Student: Which surface of the target, rubrerythrin, does this minibinder cover?

Target: MYREMHMGYGYNTPIPYDPAVLGLIQEAMKDERHDRVKYGKMLEMTDDKKVQEQIRFAYEDEGKHYTMFQKIYAQLTGQRIEIPVPRAEDYGTLQNAIETSIDGELEAVELYRRIKAMLPTRQMQDDLYEIITDEQEHATRFVYLYAMEK

Starting binder: MEEAFRAWLRALDRVVRSRLSDPERREARRELGRIWAELYRLARRLYRERNGDSNPSLLARFDAAIDEGEEIAR

Structure prediction before any mutation:
């Protein structure tokens, strides 16, 4: 953010917003990175191409969502932040990992709706709507896998 | 569950990828909501059969998903 030539630091302040949303966005970015690592490992836990296909939908979206949250954070604050990629955890069996992924995806919907309600522009809210609907799709794909796997 | 999931995929494809008039898009979205609620009712039942009430937070999330699907379907 610069004072005079670009955003006009001090002259072109970001739109008003509740600063409490910033912590929630950072939490979302951490969750997206964690989920991408988890889903990447889940792809290695099976040779079933049909199962891999469902997991890959979620895996691909997590990178997109991270970038979208990062952009929103920069639009609000003028700063681009980077969240470290976490170490993989022990997710148990594939069935356990699927079960906890359903829980995590549905929990993310709750968090992201809180973020959406606090965002100051329609474009940011539309971005959150896209992310939320993607998370609901992921949860539904994992529910399908949960029903089909034993 | 397989039938419901495949129906959900078709409904989602209609909403997201099809060129629909406004009334057709509204109806496609209602259909998506109905199937979503059905899927999560089935998921809730299956989860309880396998695990009982061992995770009440997840069961509440299933209930919220069912309610949302029904809201969309109205």
């Amino acid at each position: 953010m610069y004072r005079e030539m670009h955003m006009g630091y001090g002259y072109n302040t970001p739109i008003p917003y509740d600063p409490a949303v910033l912590g929630l966005i950072q939490e979302a970015m951490k969750d997206e990175r964690h989920d991408r690592v988890k889903y990447g490992k889940m792809l290695e836990m099976t040779d079933d191409k049909k199962v891999q296909e469902q997991i890959r939908f979620a895996y691909e979206d997590e990178g997109k969502h991270y970038t979208m949250f990062q952009k929103i954070y920069a639009q609000l604050t003028g700063q681009r932040i980077e969240i470290p990629v976490p170490r993989a955890e022990d997710y148990g069996t594939l069935q356990n990992a699927i079960e906890t992924s359903i829980d995590g995806e549905l929990e993310a919907v709750e968090l992201y709706r809180r973020i959406k309600a606090m965002l100051p522009t329609r474009q940011m809210q539309d971005d959150l709507y896209e992310i939320i609907t993607d998370e609901q799709e992921h949860a539904t794909r994992f529910v399908y896998l949960y029903a089909m796997e034993k | 569950m397989e039938e419901a999931f495949r129906a959900w995929l078709r409904a989602l494809d209609r909403v997201v990828r099809s060129r629909l008039s406004d009334p057709e898009r509204r109806e496609a979205r209602r259909e998506l909501g109905r199937i979503w609620a059905e899927l999560y009712r089935l998921a809730r039942r299956l989860y309880r059969e396998r695990n009982g009430d061992s995770n009440p937070s997840l069961l509440a999330r299933f209930d919220a998903a069912i309610d949302e699907g029904e809201e969309i379907a109205r």

Tutor: Its three helices cover a helical face running roughly from the target's Ile102 to Ala147, where nonpolar side chains sit among charged ones. All structures and binding changes here are a model's predictions rather than observations.

Student: With the starting design as the reference, what does Y40I in helix 2 do?

Tutor: Predicted binding is about the same. The binder's Tyr40 rests against the target's Leu106 and Val143 and hydrogen-bonds to Thr140. Isoleucine only grazes Leu106, so those bonds seem dispensable. Tyrosine stays.

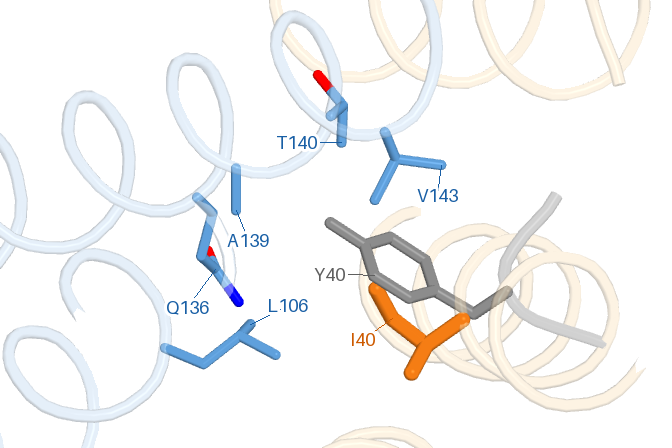
Y40I near target Leu106, Thr140 and Val143, with the old side chain gray, the new one orange and target residues blue. The close-ups each come from a single predicted structure, whose polar contacts are dashed; some don't hold up in repeat predictions, and the text doesn't count them.

Student: What about W8T in helix 1 with F62W in helix 3?

Tutor: This candidate is predicted to bind far worse. In the reference, Trp8 lies against the target's Glu137 and Thr140, and Phe62 against Ile102 and Leu106. The candidate has no reliable placement, and either substitution could be responsible.

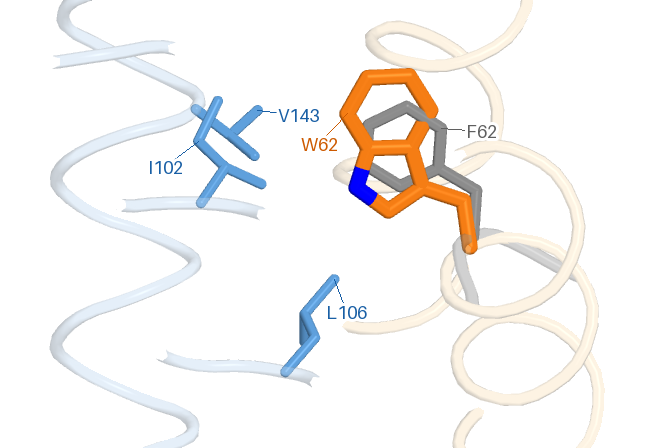
F62W laid onto the earlier design's pose, near target Ile102, Leu106 and Val143.

Student: And F5R in helix 1?

Tutor: It is computed to be strongly unfavorable. Phe5 nestles against the target's Arg141 and Tyr144, whereas the arginine candidate cannot be positioned with confidence. Losing the ring and putting a positive charge beside Arg141 are both plausible causes.

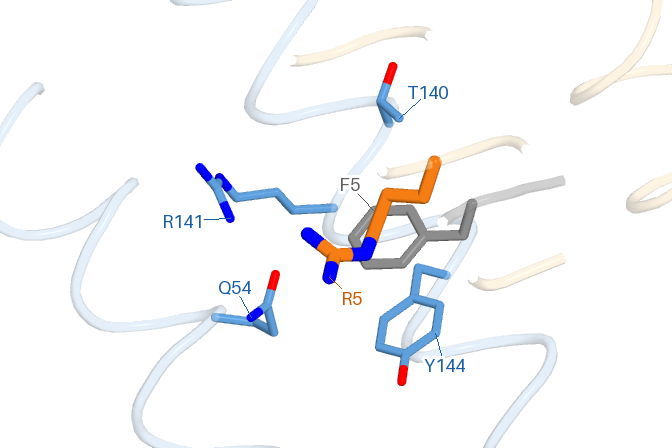
F5R near target Thr140, Arg141 and Tyr144.

Student: How does Y40N fare?

Tutor: It underperforms badly in silico, with no dependable binding arrangement. Since isoleucine is tolerated, asparagine may be too small and polar for the space beside the target's Leu106 and Val143.

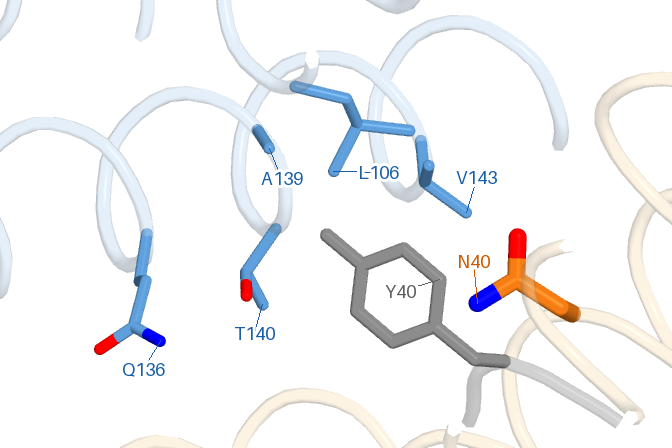
Y40N near target Leu106, Thr140 and Val143.

Student: What happens with L58H in helix 3?

Tutor: It is expected to reduce affinity. Leu58 touches the target's Asp103, and histidine adds a hydrogen bond to it. However, the binder's Arg61 loses its salt bridge to Glu110, which may outweigh the gain.

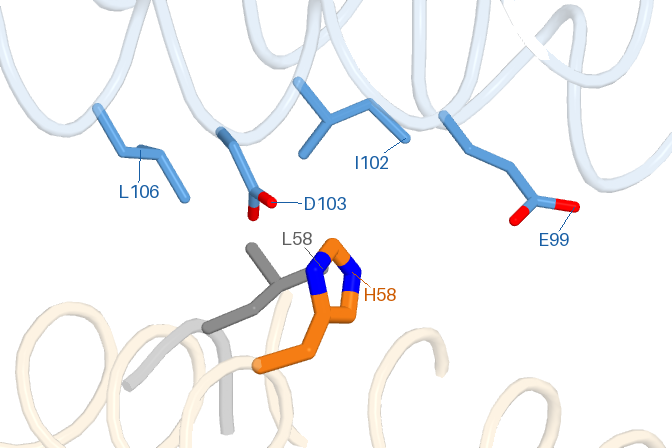
L58H near target Ile102, Asp103 and Leu106.

Student: And N51I in helix 2 together with F62D?

Tutor: The pair is expected to hurt greatly, and its placement is uncertain. Isoleucine cannot reproduce Asn51's hydrogen bond to the target's Tyr146, while aspartate brings charge to the greasy Ile102 and Leu106. Their effects cannot be separated.

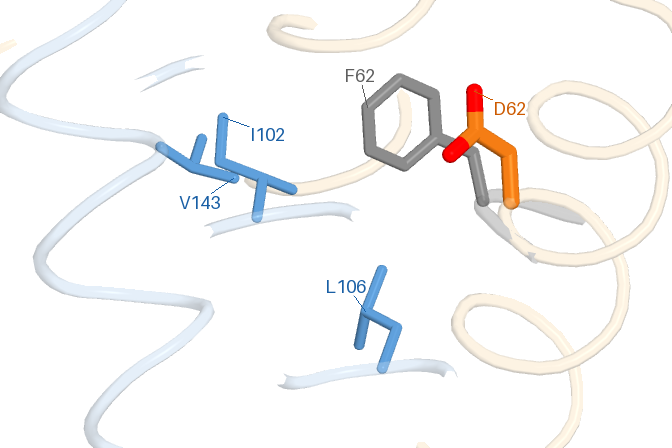
F62D laid onto the earlier design's pose, near target Ile102, Leu106 and Val143.

Student: What does Y40H do?

Tutor: It is computed to be roughly neutral, so tyrosine remains. Histidine keeps contact with the target's Leu106 but gives up Thr140 and Val143, while the binder's Leu39 picks up Val143. A ring, like isoleucine, may supply bulk that asparagine lacks.

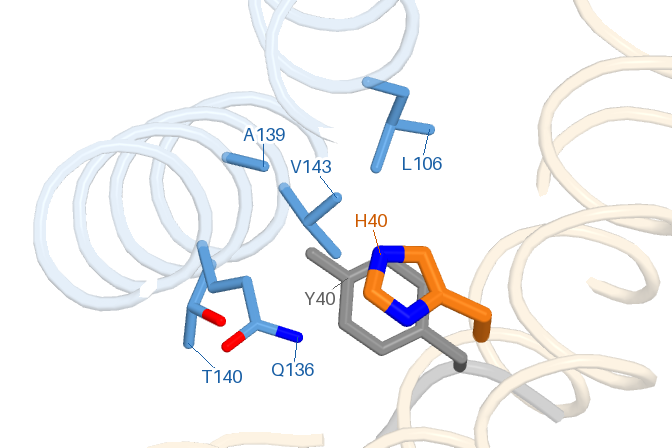
Y40H near target Leu106, Thr140 and Val143.

Student: How about R61L in helix 3?

Tutor: It is predicted to bind worse. Arg61 forms salt bridges with the target's Asp103 and Glu110. Leucine still touches Leu106 and lies against Glu110, but offers no charge to this acidic patch, which probably explains the loss.

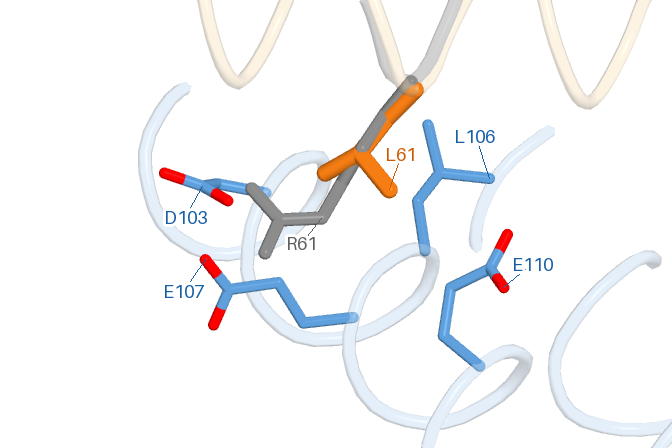
R61L near target Asp103, Leu106, Glu107 and Glu110.

Student: And R25F in helix 2?

Tutor: It outperforms in silico and becomes the reference. Neither side chain makes a persistent target contact at this stage. The binder's Arg61 gains a salt bridge to Glu107, but the contacts don't explain how that comes about.

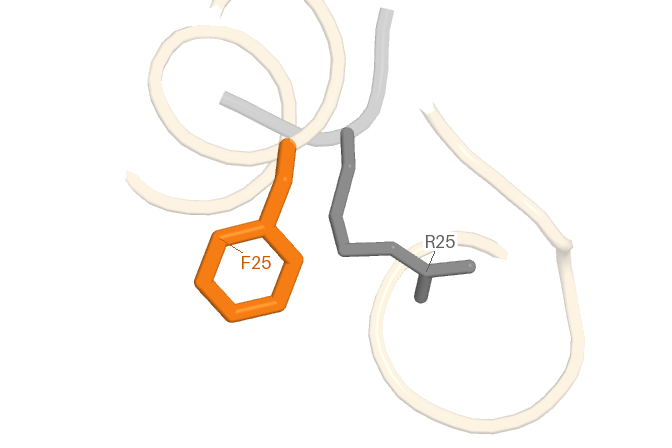
R25F, with no target residue close enough to be drawn.

Student: What does L12N in helix 1 do?

Tutor: Expected affinity is essentially unchanged. Leu12 leans on the target's Glu137, and asparagine hydrogen-bonds to it instead. The exchange appears even, and leucine stays.

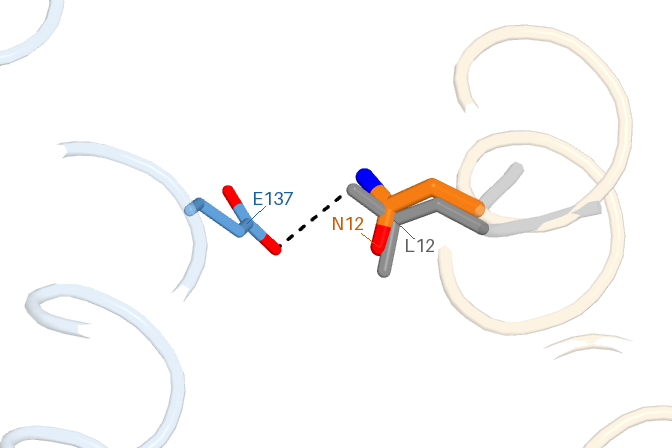
L12N beside target Glu137.

Student: And L39I in helix 2?

Tutor: It performs about equally in silico and is not kept. Leu39 meets the target's Thr140 and Val143 in the reference, while isoleucine reaches only Thr140. That contact with Val143 seems to matter little.

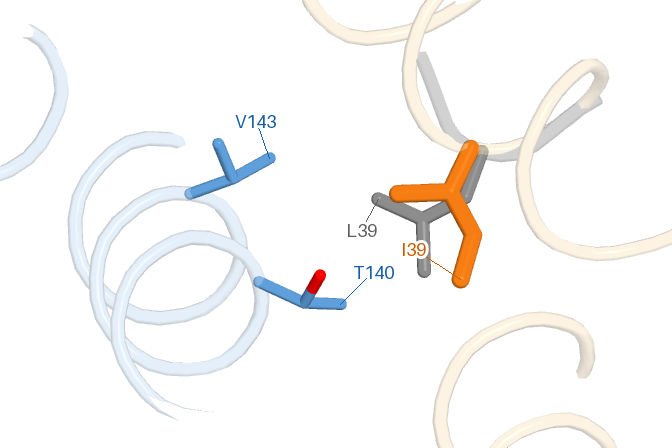
L39I near target Thr140 and Val143.

Student: What about W8I?

Tutor: It is expected to reduce affinity sharply, and the model finds no convincing fit. Isoleucine probably cannot replace the broad face that Trp8 lays over the target's Glu137 and Thr140, and branching near the backbone suits helices less well.

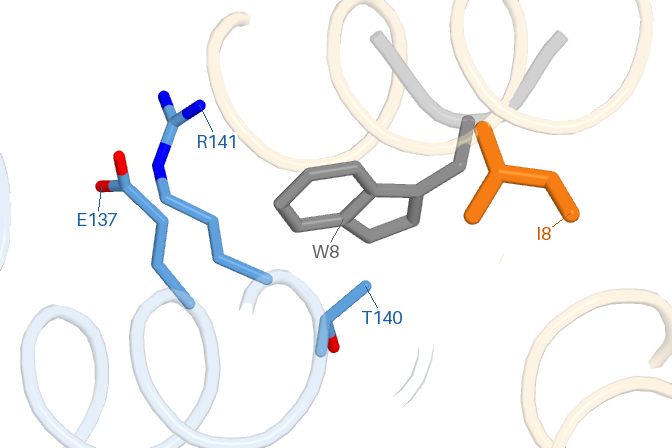
W8I near target Glu137, Thr140 and Arg141.

Student: How do R6Y and L9V in helix 1 fare together?

Tutor: They are computed to be very unfavorable. Arg6 only brushes the target's Tyr144, and tyrosine brushes Tyr144 and Gln54. Position 9 grazes Arg141 before and after. Such faint contacts neither explain the loss nor single out a substitution.

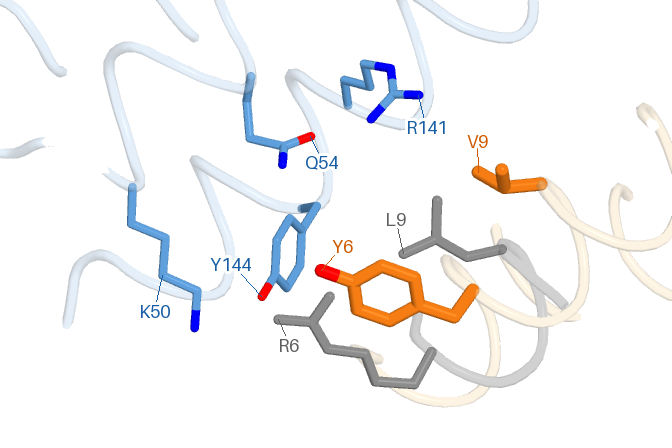
R6Y and L9V near target Lys50, Gln54, Arg141 and Tyr144.

Student: And L12H?

Tutor: It is expected to enhance affinity and joins R25F in the reference. Where leucine touches the target's Glu137, histidine settles against Thr133 and hydrogen-bonds to its backbone. The binder's Val16 also reaches Thr133, and Leu58 meets Ile102. Since asparagine is neutral, reaching Thr133 may count for more than polarity alone.

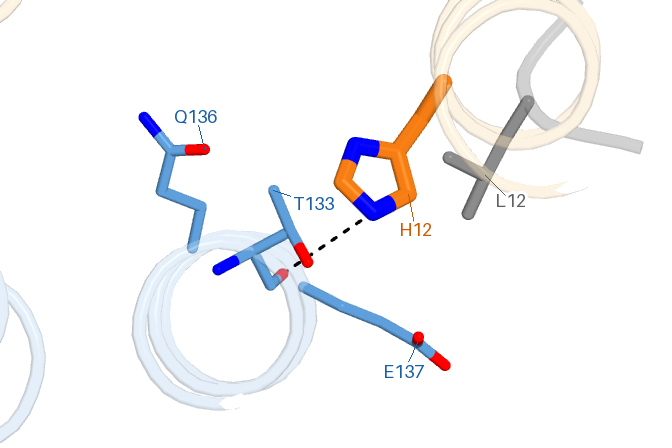
L12H near target Thr133, Gln136 and Glu137.

Student: What happens with W8L?

Tutor: It underperforms in silico. Trp8 now spans the target's Gln136, Glu137 and Thr140, while leucine retains only Thr140. As with isoleucine, a smaller aliphatic side chain seems to cover too little.

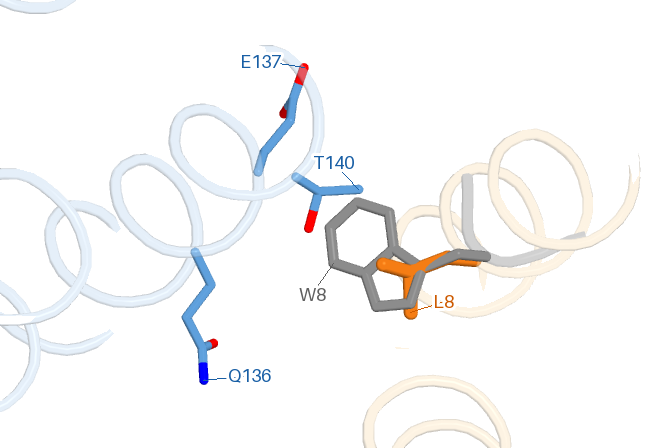
W8L near target Gln136, Glu137 and Thr140.

Student: And W8F with E68D in helix 3?

Tutor: This candidate is predicted to bind better, and both substitutions enter the reference. Phe8 covers the same target residues as tryptophan. The shorter Asp68 preserves the salt bridge to the target's Arg113 and also nestles against it. Elsewhere, the binder's Met1 gains contact with Val143, His12 with Glu137, and Val15 with Tyr129. Neither substitution can be credited alone.

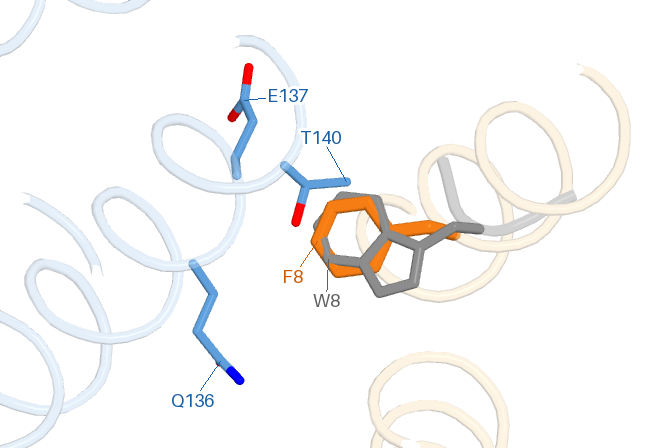
W8F near target Gln136, Glu137 and Thr140.

Student: What about R50F with N51F in helix 2?

Tutor: Together they are expected to hurt severely. Arg50 hydrogen-bonds to the target's backbone at Tyr146, Ala147 and Glu149, and Asn51 bonds to Tyr146. Both phenylalanines touch Lys150, and Phe51 meets Tyr146, but neither can make those bonds. The binder's Leu46 also loses Tyr146. The missing polar network is a likely cause, though each substitution's share is unknown.

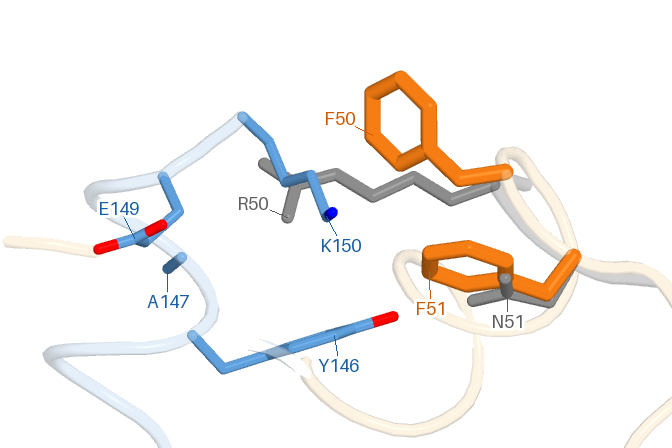
R50F and N51F near target Tyr146, Ala147, Glu149 and Lys150.

Student: Which design is best overall?

Tutor: The one carrying W8F, L12H, R25F and E68D. It is predicted to bind far better than the start, with a confidently modelled interface in which Phe25 now touches the target's Tyr129.

Final binder: MEEAFRAFLRAHDRVVRSRLSDPEFREARRELGRIWAELYRLARRLYRERNGDSNPSLLARFDAAIDDGEEIAR

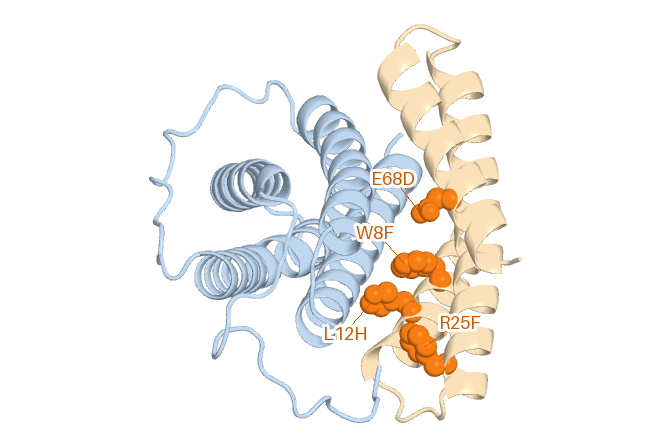
The final complex, with the target pale blue, the binder pale orange and side chains that differ from the start as orange spheres.

Student: So what does this target want from a binder?

Tutor: The predictions favor aromatic rings at binder positions 5 and 8, covering the target's surface from Gln136 to Tyr144, histidine at 12 reaching Thr133, and phenylalanine at 25. Arginine at 61 suits the acidic Asp103, Glu107 and Glu110, with leucine nearby at 58. Position 40 accepts tyrosine, histidine or isoleucine beside Leu106.

Substitutions made only in pairs give weaker support for phenylalanine at 62 against Ile102 and Leu106, hydrogen-bonding side chains at 50 and 51 around Tyr146, and aspartate at 68 facing Arg113.

The predictions argue against arginine at 5, smaller nonaromatic residues at 8, asparagine at 40, histidine at 58, removing the charge at 61, and combining R6Y with L9V.